# Reshaping a nanobody against elongation factor Tu

Elongation factor Tu delivers aminoacyl-tRNAs to the bacterial ribosome. The target here came from Pseudomonadota, and its sequence may represent just one domain. The binding site consisted mostly of loops, with a short stretch of strand.

Target sequence: MENIIATVEISIDVPDPKVSGVRTGYSPHHKFARIDWLASGKHVYDDTDVHYPGETLKAKIKFASWEHMRDSVGVGDHFEILENDRLIGHGVVDAIL

Starting nanobody: QVQLQESGGGLVQAGGSLRLSCAASGRTSSLSVMGWFRQAPGKEREFVAAIILAGGAAKYVDSVKGRFTISRDNSKNTVYLEMNSLKPEDTAVYYCGALDDDDYSITSEGFYAYWGQGTQVTVSS

Modelled complex:
Amino acid sequence: MENIIATVEISIDVPDPKVSGVRTGYSPHHKFARIDWLASGKHVYDDTDVHYPGETLKAKIKFASWEHMRDSVGVGDHFEILENDRLIGHGVVDAIL
Amino acid sequence: QVQLQESGGGLVQAGGSLRLSCAASGRTSSLSVMGWFRQAPGKEREFVAAIILAGGAAKYVDSVKGRFTISRDNSKNTVYLEMNSLKPEDTAVYYCGALDDDDYSITSEGFYAYWGQGTQVTVSS
Repeated sequence: MENIIATVEISIDVPDPKVSGVRTGYSPHHKFARIDWLASGKHVYDDTDVHYPGETLKAKIKFASWEHMRDSVGVGDHFEILENDRLIGHGVVDAIL
Repeated sequence: QVQLQESGGGLVQAGGSLRLSCAASGRTSSLSVMGWFRQAPGKEREFVAAIILAGGAAKYVDSVKGRFTISRDNSKNTVYLEMNSLKPEDTAVYYCGALDDDDYSITSEGFYAYWGQGTQVTVSS
């Protein structure tokens, strides 16, 4: 179902932190270095709580365009998490599922 | 509909410490962020520190990192700024600000909806 497991940080150290937080179902864009377009993906966390800037989380992520990106994503790859042009945080791929 | 009252300012020697408090009253349930800004004579108001009330994460301007700590007591609707290792360049009027429930920059004074009247901090050399 989900394509990767990642460690993600919802960052306080960005120009415009996501003060309202995130929860399972959060569907931002992701920027990987080897992919020159933004990949939409849905996050699933280990709980049903709201998570706020400053937290580091384990997330499962399902990408809408996984078939177009899977060969360009590997364990240890870093990515940015964005809402349009607004930087929200970053992550690192822990596993390909 | 939200009132902010700062306290704790004063005169202190360089290297000393002060603790500022900002108590919020009124319709405080809508507040998402509280923070501190400061204004030295002849300068614009600048960001110092802010705290996200729900999660407790804090952001600081680089010049105060490691010296200042912002904290909150949600049961008292109060935030604190502990200022250690004070320097003459920290001399300013310190203003408490509050941001209601928007995903805007917490370092930009223009997005803060409520302000206190300020408390003077003077650091002598």

Every structure and outcome below was computed, and none was measured in an experiment. Residues are numbered sequentially along each chain, without an antibody numbering scheme. All replacements were in the nanobody's binding loops, CDR1, CDR2 and CDR3, and each variant was made from the best design so far and compared with it.

## Asp103→Ala + Ser105→Gly + Ile106→Thr

In this variant, predicted recognition of the target was poorer. In CDR3, Asp103 had formed a salt bridge with target Arg86, Ser105 had grazed target Pro15 and Asp16, and Ile106 had rested on target Pro17. The variant could not be placed reliably, and no single replacement can be blamed.

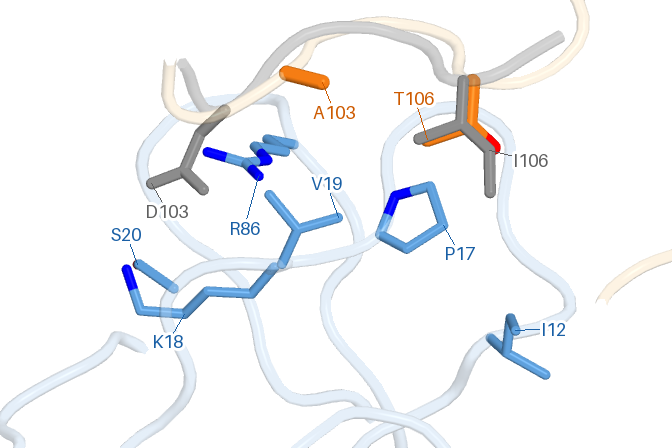
Asp103→Ala and Ile106→Thr near target Pro17 and Arg86, with old side chains gray, new ones orange and target residues blue. Here and below, any dashes link polar atoms that lie close in one sampled model; only those that persist from model to model count as bonds in the text.

## Ile52→Tyr

For binding to the target, Ile52→Tyr was predicted to be detrimental. This CDR2 isoleucine had nestled against target Ile12, Val19 and Pro53, whereas tyrosine gave no dependable binding arrangement. Its larger ring may fit that hydrophobic patch poorly.

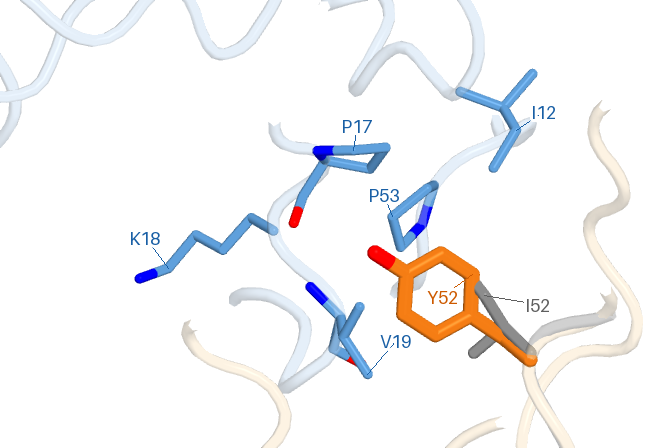
Ile52→Tyr laid onto the earlier design's pose, beside target Ile12, Val19 and Pro53.

## Tyr104→Gly

According to the prediction, the Tyr104→Gly variant bound about as well as the best design so far. The CDR3 tyrosine had only brushed target Asp16, and glycine brushed Asp16 and Pro17, suggesting that the ring contributed little. The replacement was not kept.

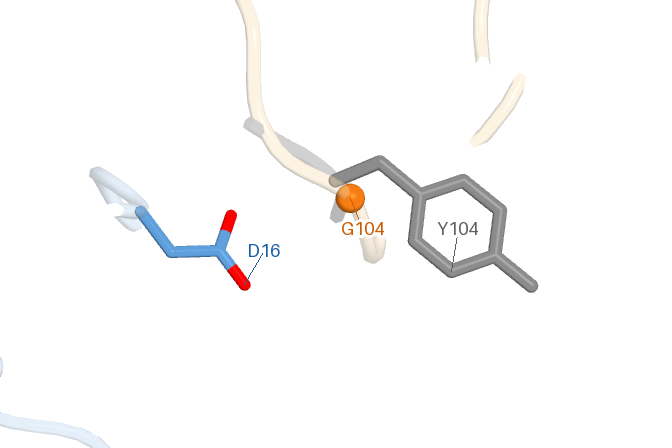
Tyr104→Gly beside target Asp16.

## Val33→Thr + Ala54→Arg + Asp103→Leu

On this prediction, these replacements would make binding weaker. Val33 in CDR1 had contacted target Val19, Ala54 in CDR2 had met target Tyr52, and Asp103 had paired with target Arg86. Making two nonpolar contacts polar while removing an acid may have hurt, but the new geometry was uncertain.

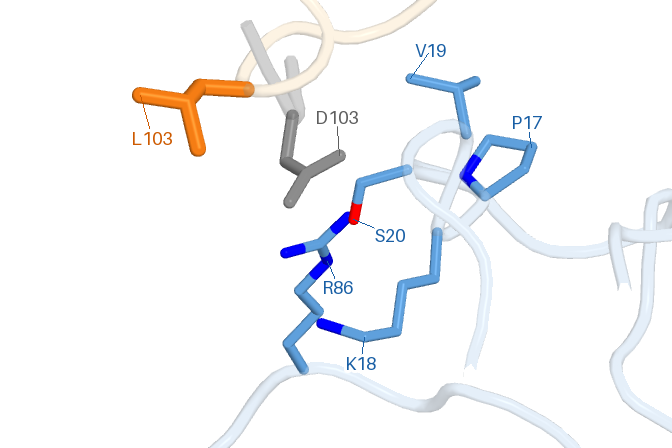
Asp103→Leu near target Lys18 and Arg86.

## Ser32→Leu

In the Ser32→Leu variant, predicted recognition was better, and the replacement was carried forward. The CDR1 serine had scarcely reached target Val19, while leucine settled against it, a natural hydrophobic pairing. Binder Asp102 also gained a salt bridge to target Lys18 and hydrogen bonds to the backbone of target Val19 and Ser20, so some benefit may have been indirect.

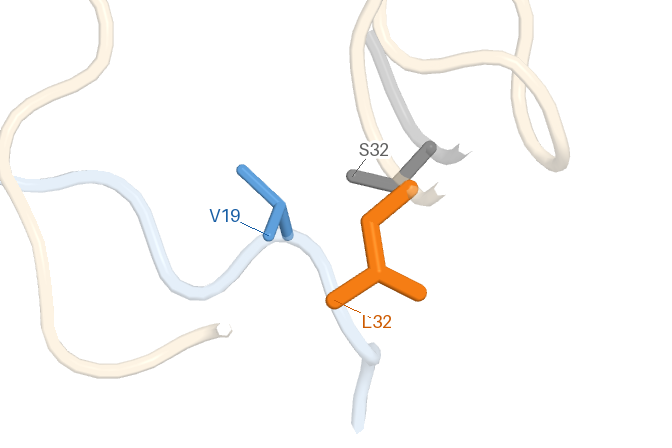
Ser32→Leu beside target Val19.

## Val33→Ile + Asp102→Ser + Asp103→Ile

For modelled binding, this combination was highly detrimental. Binder Asp102 had made salt bridges with target Lys18 and Arg86 and hydrogen bonds with Val19, Ser20 and Arg86. Binder Val33 had leaned on target Val19, while Asp103 by now only grazed target Arg86. No trustworthy complex emerged to show which change mattered.

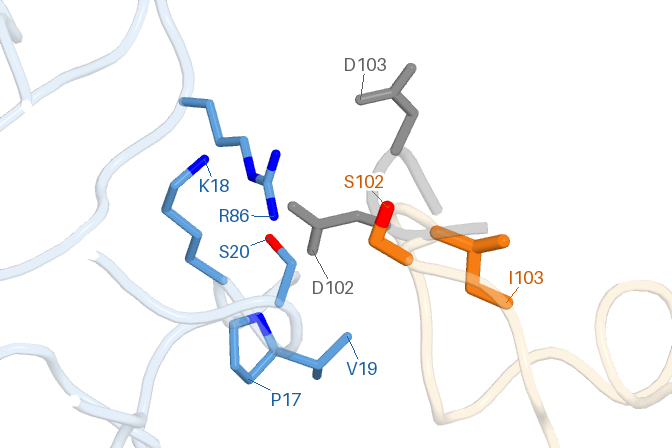
Asp102→Ser and Asp103→Ile near target Lys18, Ser20 and Arg86.

## Tyr104→Glu

According to the prediction, the Tyr104→Glu variant bound worse than the best design so far. Both side chains made only marginal contact with target Asp16. Since glycine had been tolerated, repulsion between the two acids is a likelier explanation than loss of the ring.

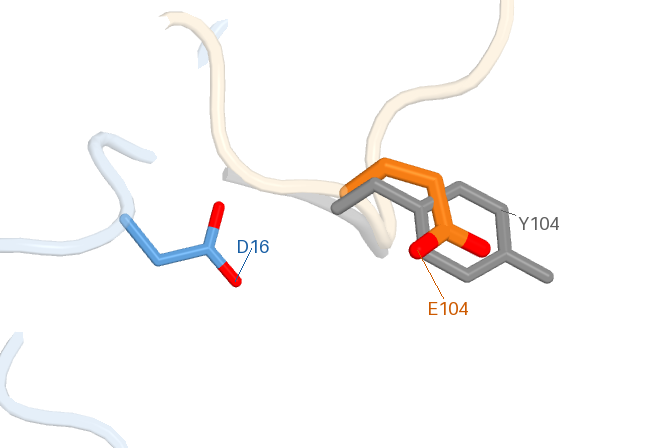
Tyr104→Glu beside target Asp16.

## Ala54→Ile

On this prediction, Ala54→Ile would make binding much weaker. Alanine had sat against target Tyr52, and with isoleucine the nanobody had no reliable placement. The branched side chain may have been hard to accommodate in this version of the binder.

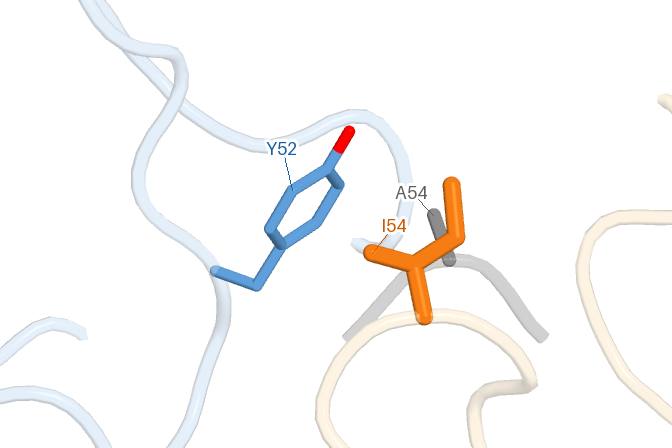
Ala54→Ile beside target Tyr52.

## Ala54→Val + Ala57→Phe + Ser105→Met

In this variant, computed recognition was far poorer. The CDR2 alanines had touched target Tyr52 and Ile12, respectively, and Ser105 had hydrogen-bonded to target Asp16. All three side chains grew, so crowding is plausible, although the resulting structure was too uncertain to tell.

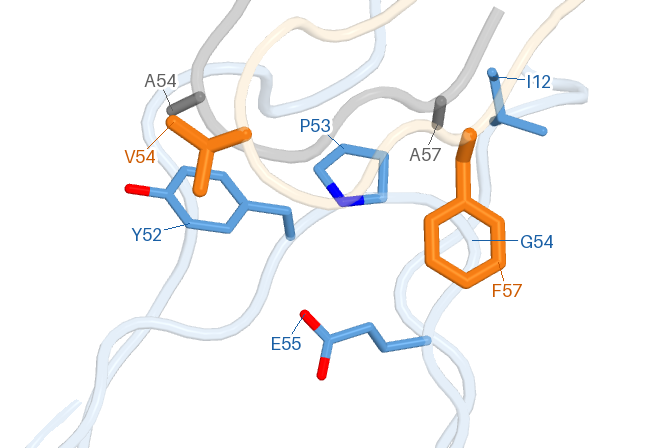
Ala57→Phe and Ala54→Val near target Ile12 and Tyr52.

## Gly55→Thr + Asp102→Ser + Tyr104→Gly

For predicted binding, this trio was beneficial, and all three were kept. Gly55 in CDR2 had merely skimmed target Tyr52. Threonine, offering both a methyl and a hydroxyl, lay against target Tyr52 and Glu55 and hydrogen-bonded to the backbone of Pro53.

Those gains may have outweighed several losses. Binder Ser102 kept contact with target Ser20 but lacked the aspartate's salt bridges and hydrogen bonds, Ile52 left target Val19, and Ser105 lost a hydrogen bond to target Asp16. Binder Gly104 made only glancing contacts.

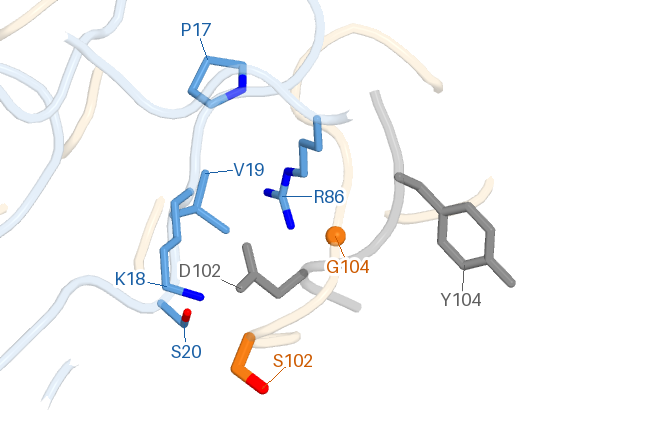
Asp102→Ser and Tyr104→Gly near target Lys18, Val19, Ser20 and Arg86.

## Val33→Pro + Gly104→Tyr + Thr107→Leu

According to the prediction, this variant bound worse than the best design so far. Proline lost valine's contact with target Val19, and Tyr104 grazed only that residue, where glycine had also brushed target Asp16 and Pro17. In CDR3, Leu107 added a faint touch on target Pro15, apparently too little to compensate.

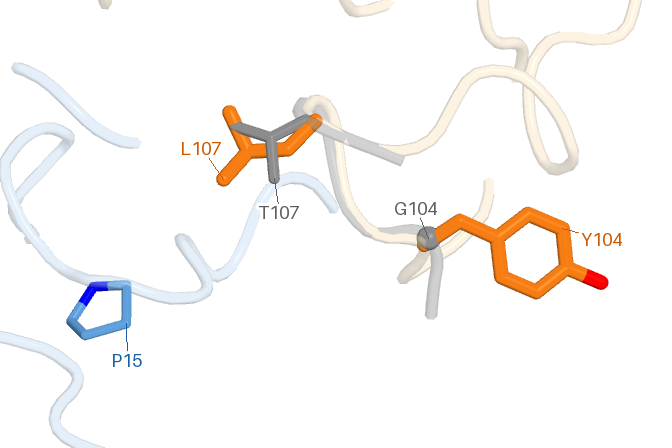
Gly104→Tyr and Thr107→Leu with target Pro15.

## Val33→Pro

On this prediction, Val33→Pro alone would leave binding about the same, and it was not kept. Proline, also compact and nonpolar, preserved the contact with target Val19, while binder Ile52 traded target Pro53 for Val19. The preceding setback therefore probably involved the other replacements.

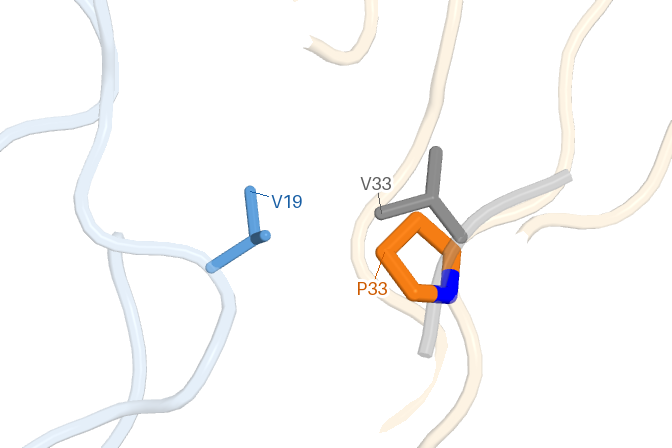
Val33→Pro beside target Val19.

## Asp101→Thr + Gly104→Tyr + Ile106→Leu

In this CDR3 variant, modelled recognition was poorer. Position 101 lost a faint contact with target Val19, Tyr104 retained glycine's light contacts, and Leu106 reached target Val19 in addition to Pro17. These contacts do not explain the decline.

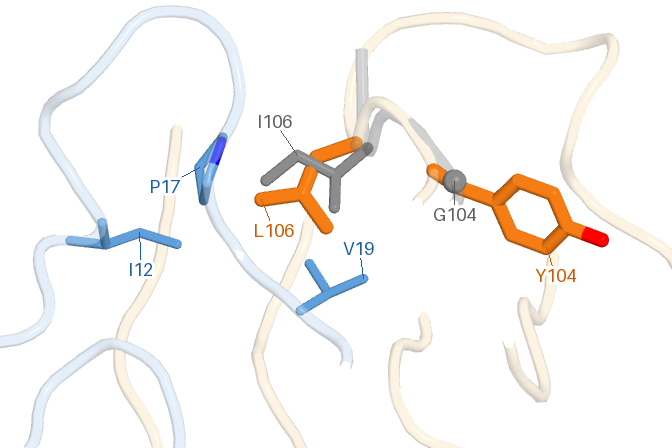
Ile106→Leu and Gly104→Tyr near target Ile12, Pro17 and Val19.

## Ala57→Leu + Lys59→Phe + Ser105→Thr

For binding, this set was predicted to be strongly detrimental. Ala57 and Lys59 in CDR2 had both rested on target Ile12, while Ser105 had brushed target Asp16. Lysine had also donated a hydrogen bond to the backbone of target Val14, which phenylalanine's side chain cannot do. That may have contributed, though no convincing complex emerged.

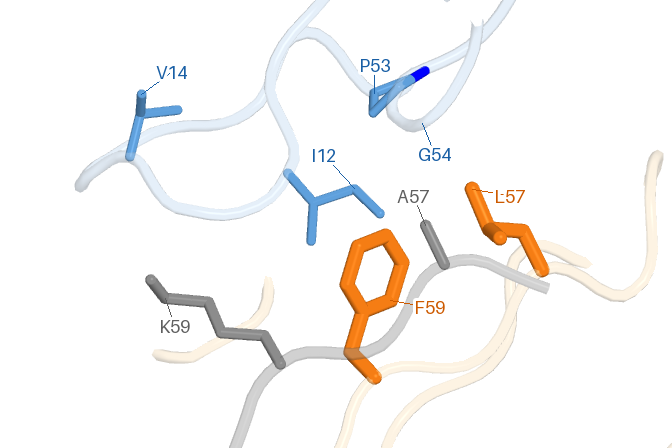
Lys59→Phe and Ala57→Leu near target Ile12 and Val14.

## Thr55→Tyr

According to the prediction, the Thr55→Tyr variant bound far worse than the best design so far. Tyrosine still met target Tyr52 and Glu55 and added Gly54, but the hydrogen bond to target Pro53's backbone vanished, and binder Ala57 lost target Ile12. A compact hydrogen-bonding residue seems to suit this spot better than a broad ring.

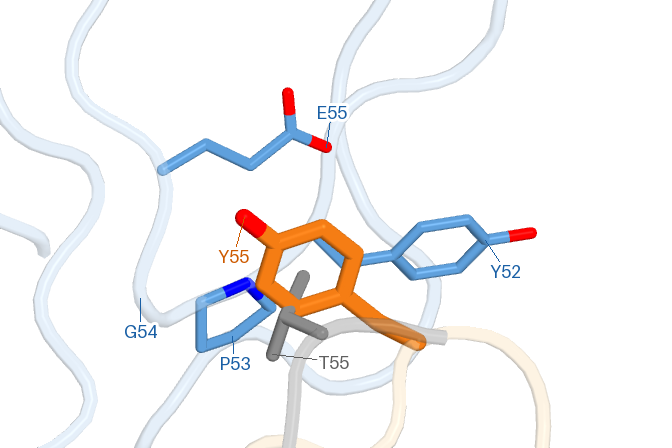
Thr55→Tyr beside target Tyr52, Pro53, Gly54 and Glu55.

## Ala57→Gln + Lys59→Val + Ser102→Phe

On this prediction, these replacements would make binding much weaker. Binder Ala57 and Lys59 had covered target Ile12, with lysine also bonding to target Val14, and Ser102 had adjoined target Ser20. The new arrangement was unreliable, leaving lysine's removal and the added bulk as possible causes.

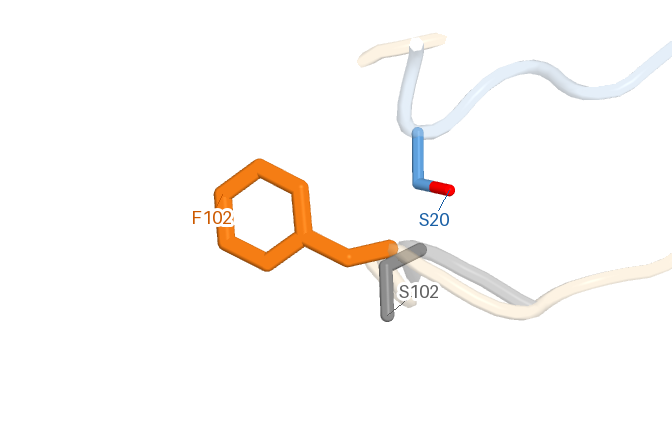
Ser102→Phe beside target Ser20.

## Ser102→Asn + Gly104→Val + Ser105→Ala

In this variant, predicted recognition was far poorer. Asn102 stayed against target Ser20 and Ala105 still skimmed target Asp16, while Val104 lost glycine's light contacts. Such small differences do not account for so large a drop.

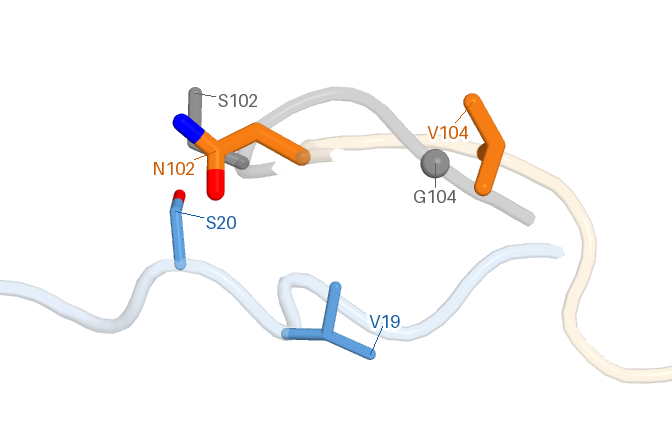
Ser102→Asn and Gly104→Val near target Val19 and Ser20.

## Val33→Pro + Leu99→Pro + Asp101→Asn

For computed binding, this combination was beneficial, and it was carried forward. Val33 had pressed on target Val19, which Leu99 and Asp101 in CDR3 had grazed, yet none of the new residues touched the target consistently. Elsewhere, binder Leu31 gained target Tyr52, Lys59 gained target Pro17, and Ile52 exchanged target Pro53 for Val19. The replacements may have worked by reshaping the loops.

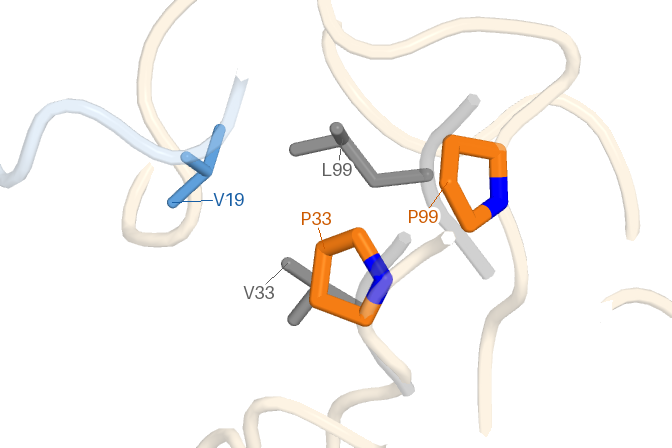
Val33→Pro and Leu99→Pro with target Val19.

## Ala54→Ile + Ser105→Lys + Ile106→Met

According to the prediction, this variant bound better than the best design so far, and it was kept. Ile54 maintained the contact with target Tyr52. Lys105 lay against target Asp16, which serine had hardly reached, a plausible charge match although no salt bridge appeared. Flexible Met106 spanned target Ile12, Pro17 and Val19, where isoleucine had most recently met only Val19, and binder Ile52 regained target Pro53.

Ala54→Ile alone had been very damaging earlier, so either its effect depended on context or its companions outweighed it.

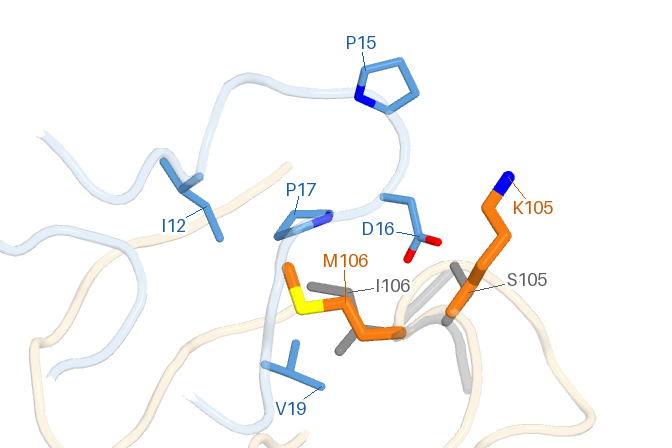
Ile106→Met and Ser105→Lys near target Ile12, Asp16, Pro17 and Val19.

## The resulting nanobody

That last variant was the best overall, with a confidently modelled interface and far better predicted binding than the start. It carried Ser32→Leu + Val33→Pro + Ala54→Ile + Gly55→Thr + Leu99→Pro + Asp101→Asn + Asp102→Ser + Tyr104→Gly + Ser105→Lys + Ile106→Met.

Final sequence: QVQLQESGGGLVQAGGSLRLSCAASGRTSSLLPMGWFRQAPGKEREFVAAIILITGAAKYVDSVKGRFTISRDNSKNTVYLEMNSLKPEDTAVYYCGAPDNSDGKMTSEGFYAYWGQGTQVTVSS

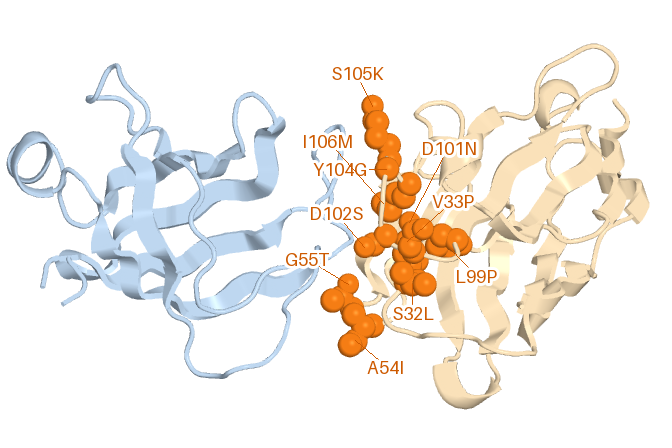
The whole final complex, with the target pale blue, the binder pale orange and side chains that differ from the start as orange spheres.

## What this target wants from a binder

The predictions favored nonpolar cover for target Ile12, Pro17, Val19 and Pro53, supplied by binder Ile52, Ala57, Met106, Phe111 and the long side chain of Lys59. Target Tyr52 was met by binder Leu31, Ile54 and Thr55. Leucine at binder position 32 was the only replacement shown to help alone, although it was not among the final interface's main contacts.

They also favored hydrogen bonds to the target backbone, from a compact threonine at binder position 55 to Pro53 and from lysine at 59 to Val14. In CDR3, the preferred combination placed a small Ser102 against target Val19 and Ser20, glycine at 104, and a positive Lys105 beside target Asp16.

The clearest things to avoid were tyrosine at binder positions 52 and 55 and glutamate at 104. Enlarging Ala57 while replacing Lys59 accompanied large predicted losses twice, though neither change was isolated. Extra bulk at 54 was risky, and was favored only as part of the final combination.